Scientist: What is the target?

Colleague: A DUF5655 domain-containing protein, possibly just one domain of it. The site is mainly a helix near its C-terminus, with neighbouring loops.

Scientist: The target sequence is: MVIADYFKSIENLLSNSKLIADKTIDFKEFSRDEGMVTGRLLFFGGFTLNFMEYILIEQQRPKYRFNLSDSKAKLIFRYDNASHHKEIPTFPHHKHLGTQVKPSEEVGLEEVISEIEIMILTESNRQC

The starting binder, a nanobody, is: QVQLVESGGGLVQAGGSLRLACIASGRTISDLAMAWFRQAPGKEREFVAAISRLLGFTYYGESVKGRFTISRDNAKNTVYLQMNRLKPEDTAVYFCAAYDPTSEYRSLNDLFDFWGQGTQVTVSS

Colleague: Numbering runs sequentially along each chain, with no antibody scheme. Every structure and binding change here is a computational prediction, not an observation.

Scientist: In CDR3, binder Leu111 rests against target Leu121. Is L111F tolerated without loss of affinity?

Colleague: No, predicted affinity falls sharply. The mutant has no reliable pose, so the reason is uncertain, but a rigid ring may not fit where leucine does.

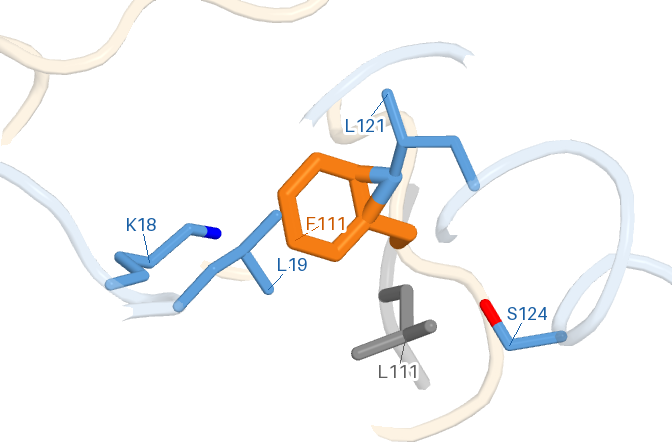
L111F near target Lys18, Leu19, Leu121 and Ser124, with the old side chain gray, the new one orange and target residues blue. Here and below, any dashes link polar atoms that lie close in one sampled model; the discussion ignores those that don't recur across predictions.

Scientist: Binder Asp110, in CDR3, makes no steady target contact. Does D110N give better affinity?

Colleague: Yes, predicted affinity improves, and this mutant becomes the template. Asn110 hydrogen-bonds to target Asn125, while binder Pro101 loses a backbone hydrogen bond to target Lys18. The gain could come from the new bond or from shedding a negative charge near an acidic helix.

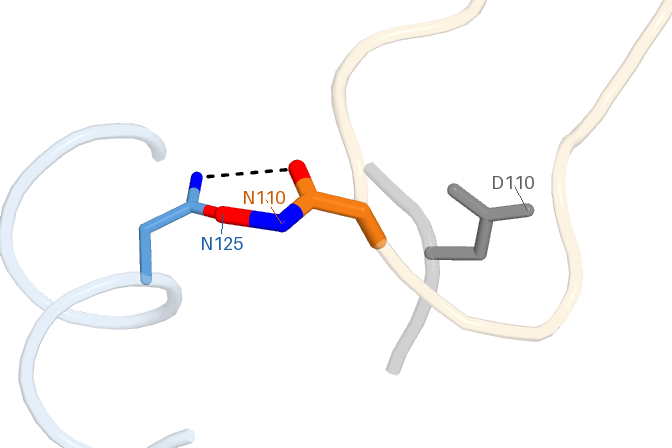
D110N beside target Asn125.

Scientist: Binder Thr102, in CDR3, lies against target Asn16. What would you expect from T102E?

Colleague: Much weaker binding, likely, and no dependable pose emerges. Glutamate may be too long or too charged for a spot that accommodates a small, neutral residue.

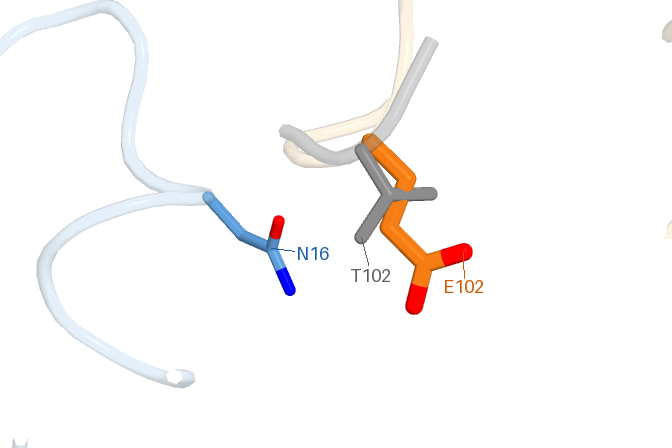
T102E overlaid on the template's pose, beside target Asn16.

Scientist: Binder Arg106, also in CDR3, only grazes target Lys18. Does R106D undermine what the template does well?

Colleague: Yes, predicted binding suffers badly. Asp106 finds no steady partner, and binder Thr102 comes away from target Asn16. An acid near lysine sounds attractive, but the charge reversal may disturb the loop's shape.

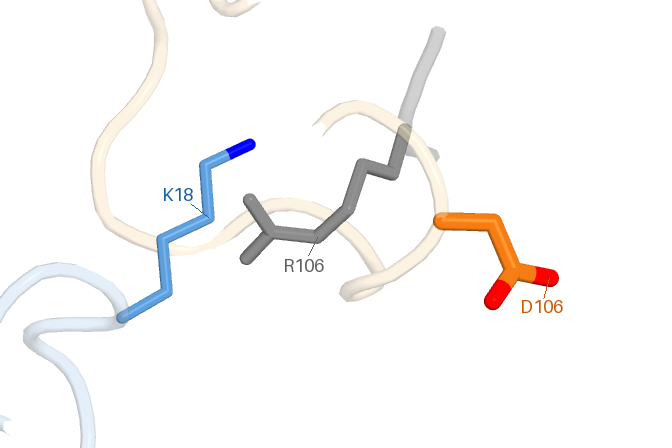
R106D with target Lys18.

Scientist: In CDR2, binder Phe57 sits against target Glu115. Can I order F57W without worrying about losing binding?

Colleague: No, binding likely drops a long way. The mutant cannot be placed with confidence, though the larger indole may be hard to accommodate against the helix.

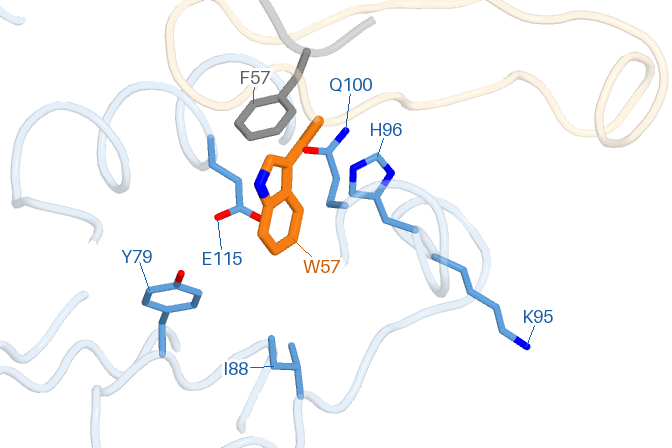
F57W with target Tyr79, Ile88, Lys95, His96, Gln100 and Glu115.

Scientist: Binder Tyr99, in CDR3, touches target Lys18, Leu19, Glu117 and Leu121. Is Y99R tolerated?

Colleague: No, the predicted loss is large, with no trustworthy pose. Arginine could in principle pair with target Glu117, but it probably cannot replace a ring that spans both loop and helix.

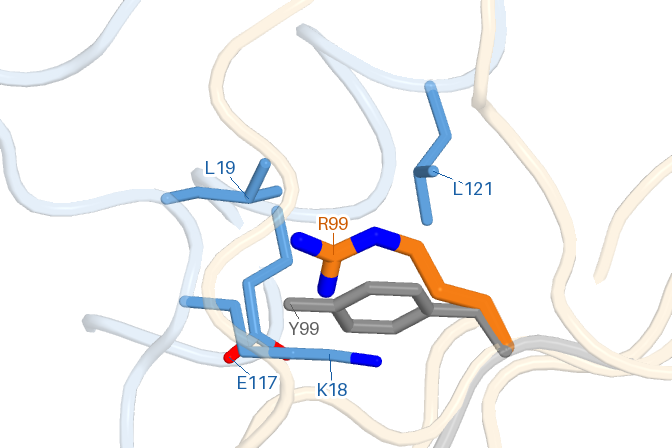
Y99R overlaid on the template's pose, among target Lys18, Leu19, Glu117 and Leu121.

Scientist: Binder Asn110 hydrogen-bonds to target Asn125. Does N110W give better affinity than the template has?

Colleague: No, predicted affinity is poorer. Trp110 leans on target Phe44 instead, and binder Leu111 loses its contact with target Leu121. The bulky ring seems to gain its contact at its neighbour's expense.

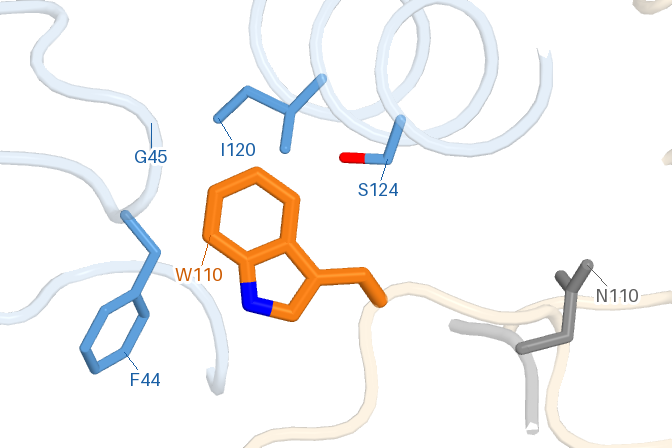
N110W near target Phe44, Gly45, Ile120 and Ser124, with the template overlaid on the mutant's pose.

Scientist: Back to binder Leu111, which meets target Leu121. What would you expect from L111P?

Colleague: Weaker binding, likely, though the drop is smaller than with phenylalanine. Pro111 still touches target Leu121, so the contacts alone don't explain it. Proline may strain the backbone or fill the space less well than leucine.

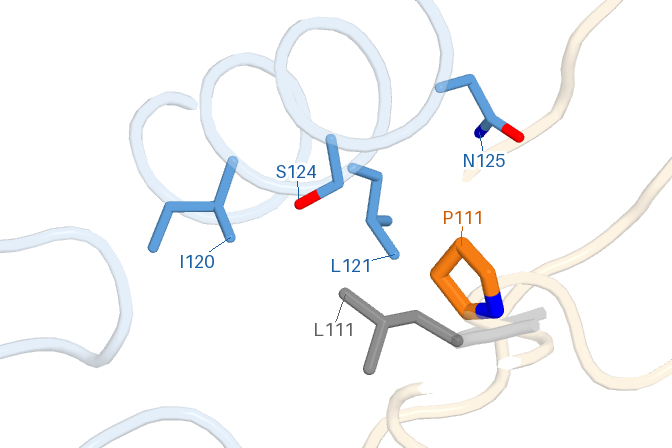
L111P with target Ile120, Leu121, Ser124 and Asn125.

Scientist: Does N110G, at the binder residue bonded to target Asn125, undermine the template?

Colleague: No, it keeps pace in predicted binding, and the template retains asparagine. Gly110 has no steady target contact, so that hydrogen bond looks dispensable. Taken together, the mutants suggest that this position mainly needs to avoid negative charge and bulk.

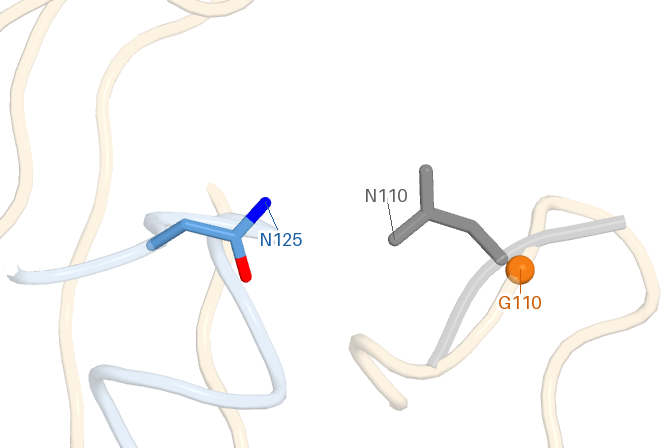
N110G beside target Asn125.

Scientist: Can I order Y99Q without losing binding? It replaces the binder ring touching target Lys18, Leu19, Glu117 and Leu121.

Colleague: No, binding is expected to fall steeply, and the pose is uncertain. Neutral glutamine fares poorly just as charged arginine does, which points to the missing aromatic surface.

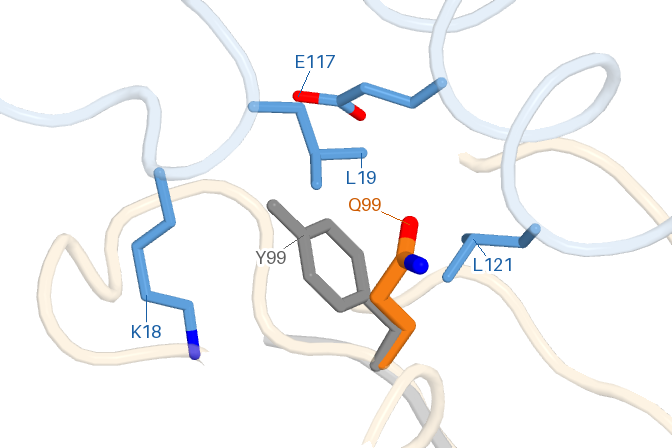
Y99Q overlaid on the template's pose, among target Lys18, Leu19, Glu117 and Leu121.

Scientist: In the template's CDR3, Pro101 only brushes target Asn16, Lys18 and Glu117. Is P101R tolerated?

Colleague: No, much of the predicted affinity is lost. Arg101 hydrogen-bonds to target Ser17, forms a salt bridge with target Glu110 and lies against target Glu117. However, binder Arg53 loses its salt bridge to Glu117 and its packing against target Ser114, and binder Thr102 leaves target Asn16. The arginines may compete, and the loop may miss proline's rigidity.

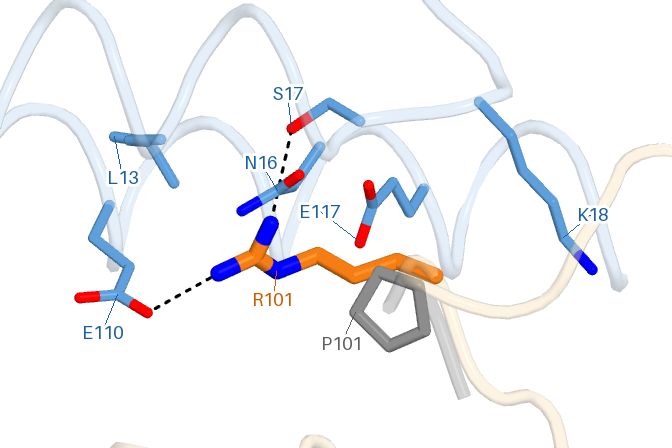
P101R with target Leu13, Asn16, Ser17, Lys18, Glu110 and Glu117.

Scientist: Does P101Y, at that same lightly touching proline, give better affinity?

Colleague: No, predicted affinity is far poorer, and no convincing pose appears. Tyrosine adds no charge, so bulk or the loss of proline's backbone constraint is a likelier cause.

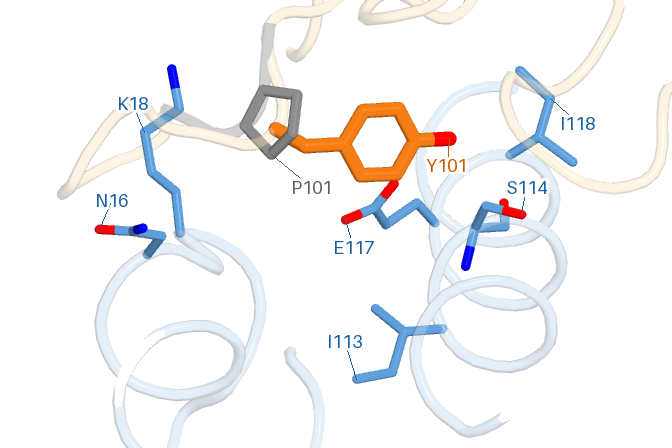
P101Y overlaid on the template's pose, near target Asn16, Lys18, Ile113, Ser114, Glu117 and Ile118.

Scientist: And what would you expect from P101I at that position?

Colleague: Much weaker binding, likely, again without a reliable pose. Charged, aromatic and aliphatic replacements all fare badly, suggesting that compact proline shapes the loop beside target Lys18.

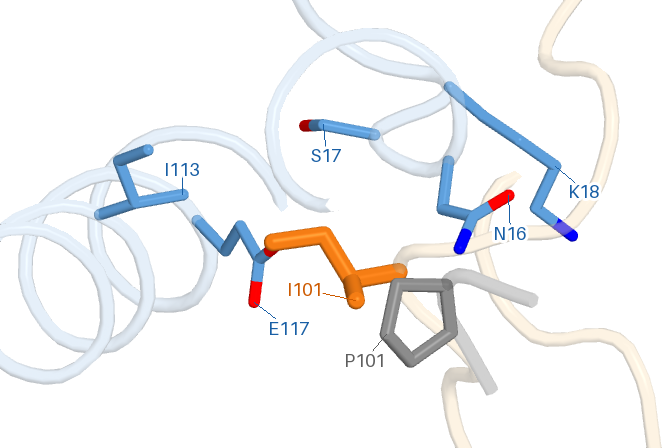
P101I overlaid on the template's pose, near target Asn16, Ser17, Lys18, Ile113 and Glu117.

Scientist: Binder Asp113, in CDR3, forms a salt bridge with target Lys18. Does D113N undermine the template?

Colleague: Yes, severely, according to the prediction, and the pose is in doubt. Asparagine is nearly the same size but neutral, so the charge probably matters.

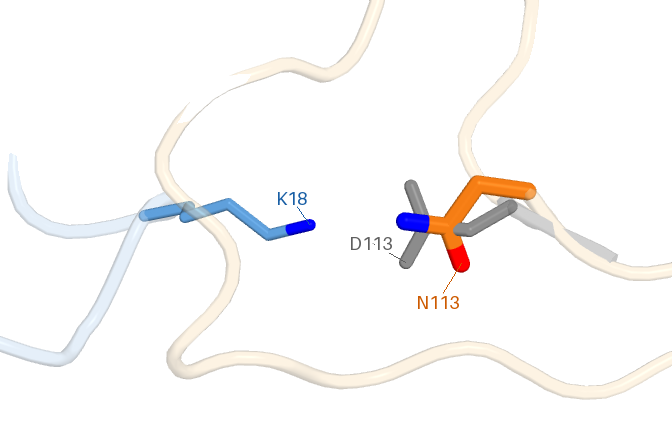
D113N overlaid on the template's pose, beside target Lys18.

Scientist: Can I order D113Q, at the same salt bridge, without worrying about binding?

Colleague: No, binding likely drops heavily, with no credible pose. A longer amide apparently cannot stand in for the carboxylate either.

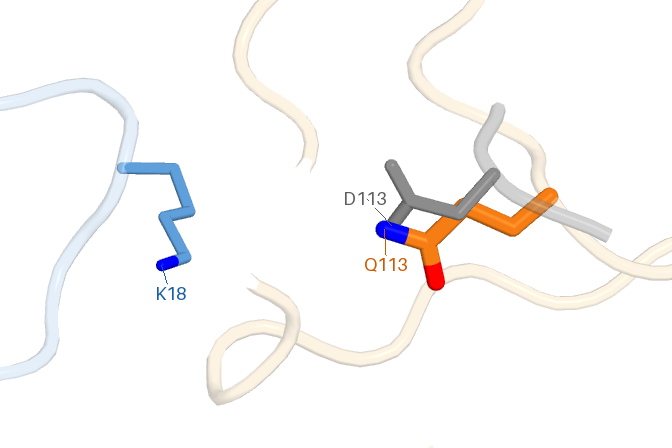
D113Q with target Lys18.

Scientist: Binder Ser103, in CDR3, has a backbone hydrogen bond to target Lys18. Is S103G tolerated?

Colleague: Yes, and predicted affinity even improves, so this becomes the template. Gly103 only skims target Lys18, and binder Tyr105 also loses a backbone hydrogen bond to that lysine. In exchange, binder Pro101 regains its backbone bond to Lys18, binder Tyr105 settles against target Leu19, and binder Tyr59 reaches target Thr122. Glycine's flexibility may let the loop seat itself better.

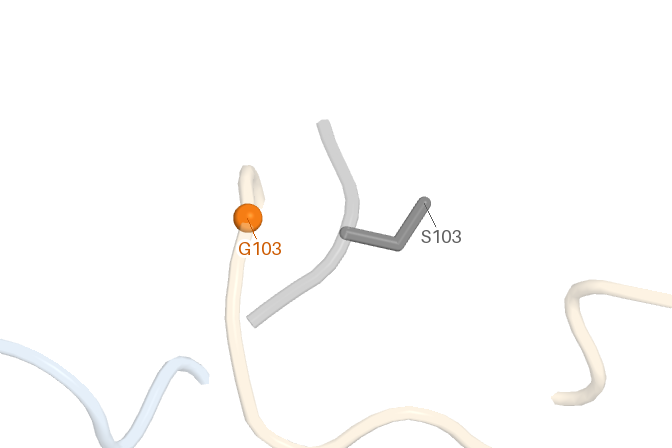
S103G, with the previous template overlaid on the mutant's pose and no target residue close enough to be drawn.

Scientist: Which design is best overall?

Colleague: The one carrying D110N and S103G. It is predicted to bind far better than the starting nanobody, with moderate confidence in its interface. Its sequence is: QVQLVESGGGLVQAGGSLRLACIASGRTISDLAMAWFRQAPGKEREFVAAISRLLGFTYYGESVKGRFTISRDNAKNTVYLQMNRLKPEDTAVYFCAAYDPTGEYRSLNNLFDFWGQGTQVTVSS

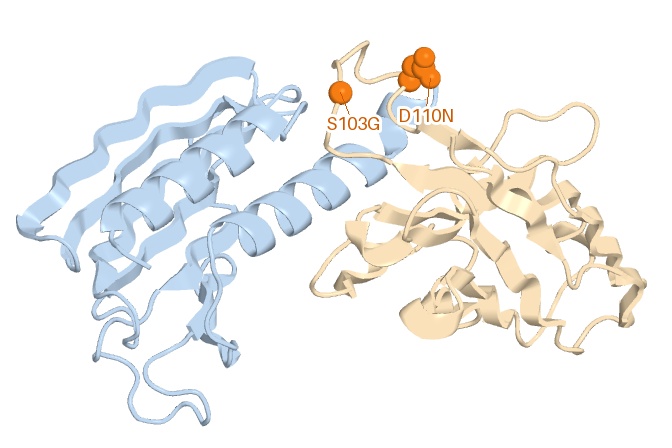
The whole final complex, with the target pale blue, the binder pale orange and the side chains that differ from the start as orange spheres.

Scientist: So what does this target want from a binder?

Colleague: The predictions favor a CDR3 that holds target Lys18, using an acid at binder position 113 and backbone hydrogen bonds from binder Asp100 and Pro101. They favor an aromatic residue at binder 99, spanning target Leu19 and Leu121, and leucine at binder 111, which joins binder Phe112 against Leu121. Binder Tyr105 and Leu108 cover target Phe44.

Along the helix, binder Arg53 pairs with target Glu110 and Glu117, and binder Tyr59 lies on target Ile118 and Thr122, though no mutation tests those two. Phenylalanine is preferred over tryptophan at binder 57.

Within CDR3, the predictions favor proline at 101, glycine at 103 and a small, neutral residue at 110, whose bond to target Asn125 is absent from the final model. They disfavor bulky rings at binder 110 and 111, proline at 111, acids at 102 and 106, and new contacts that displace existing ones.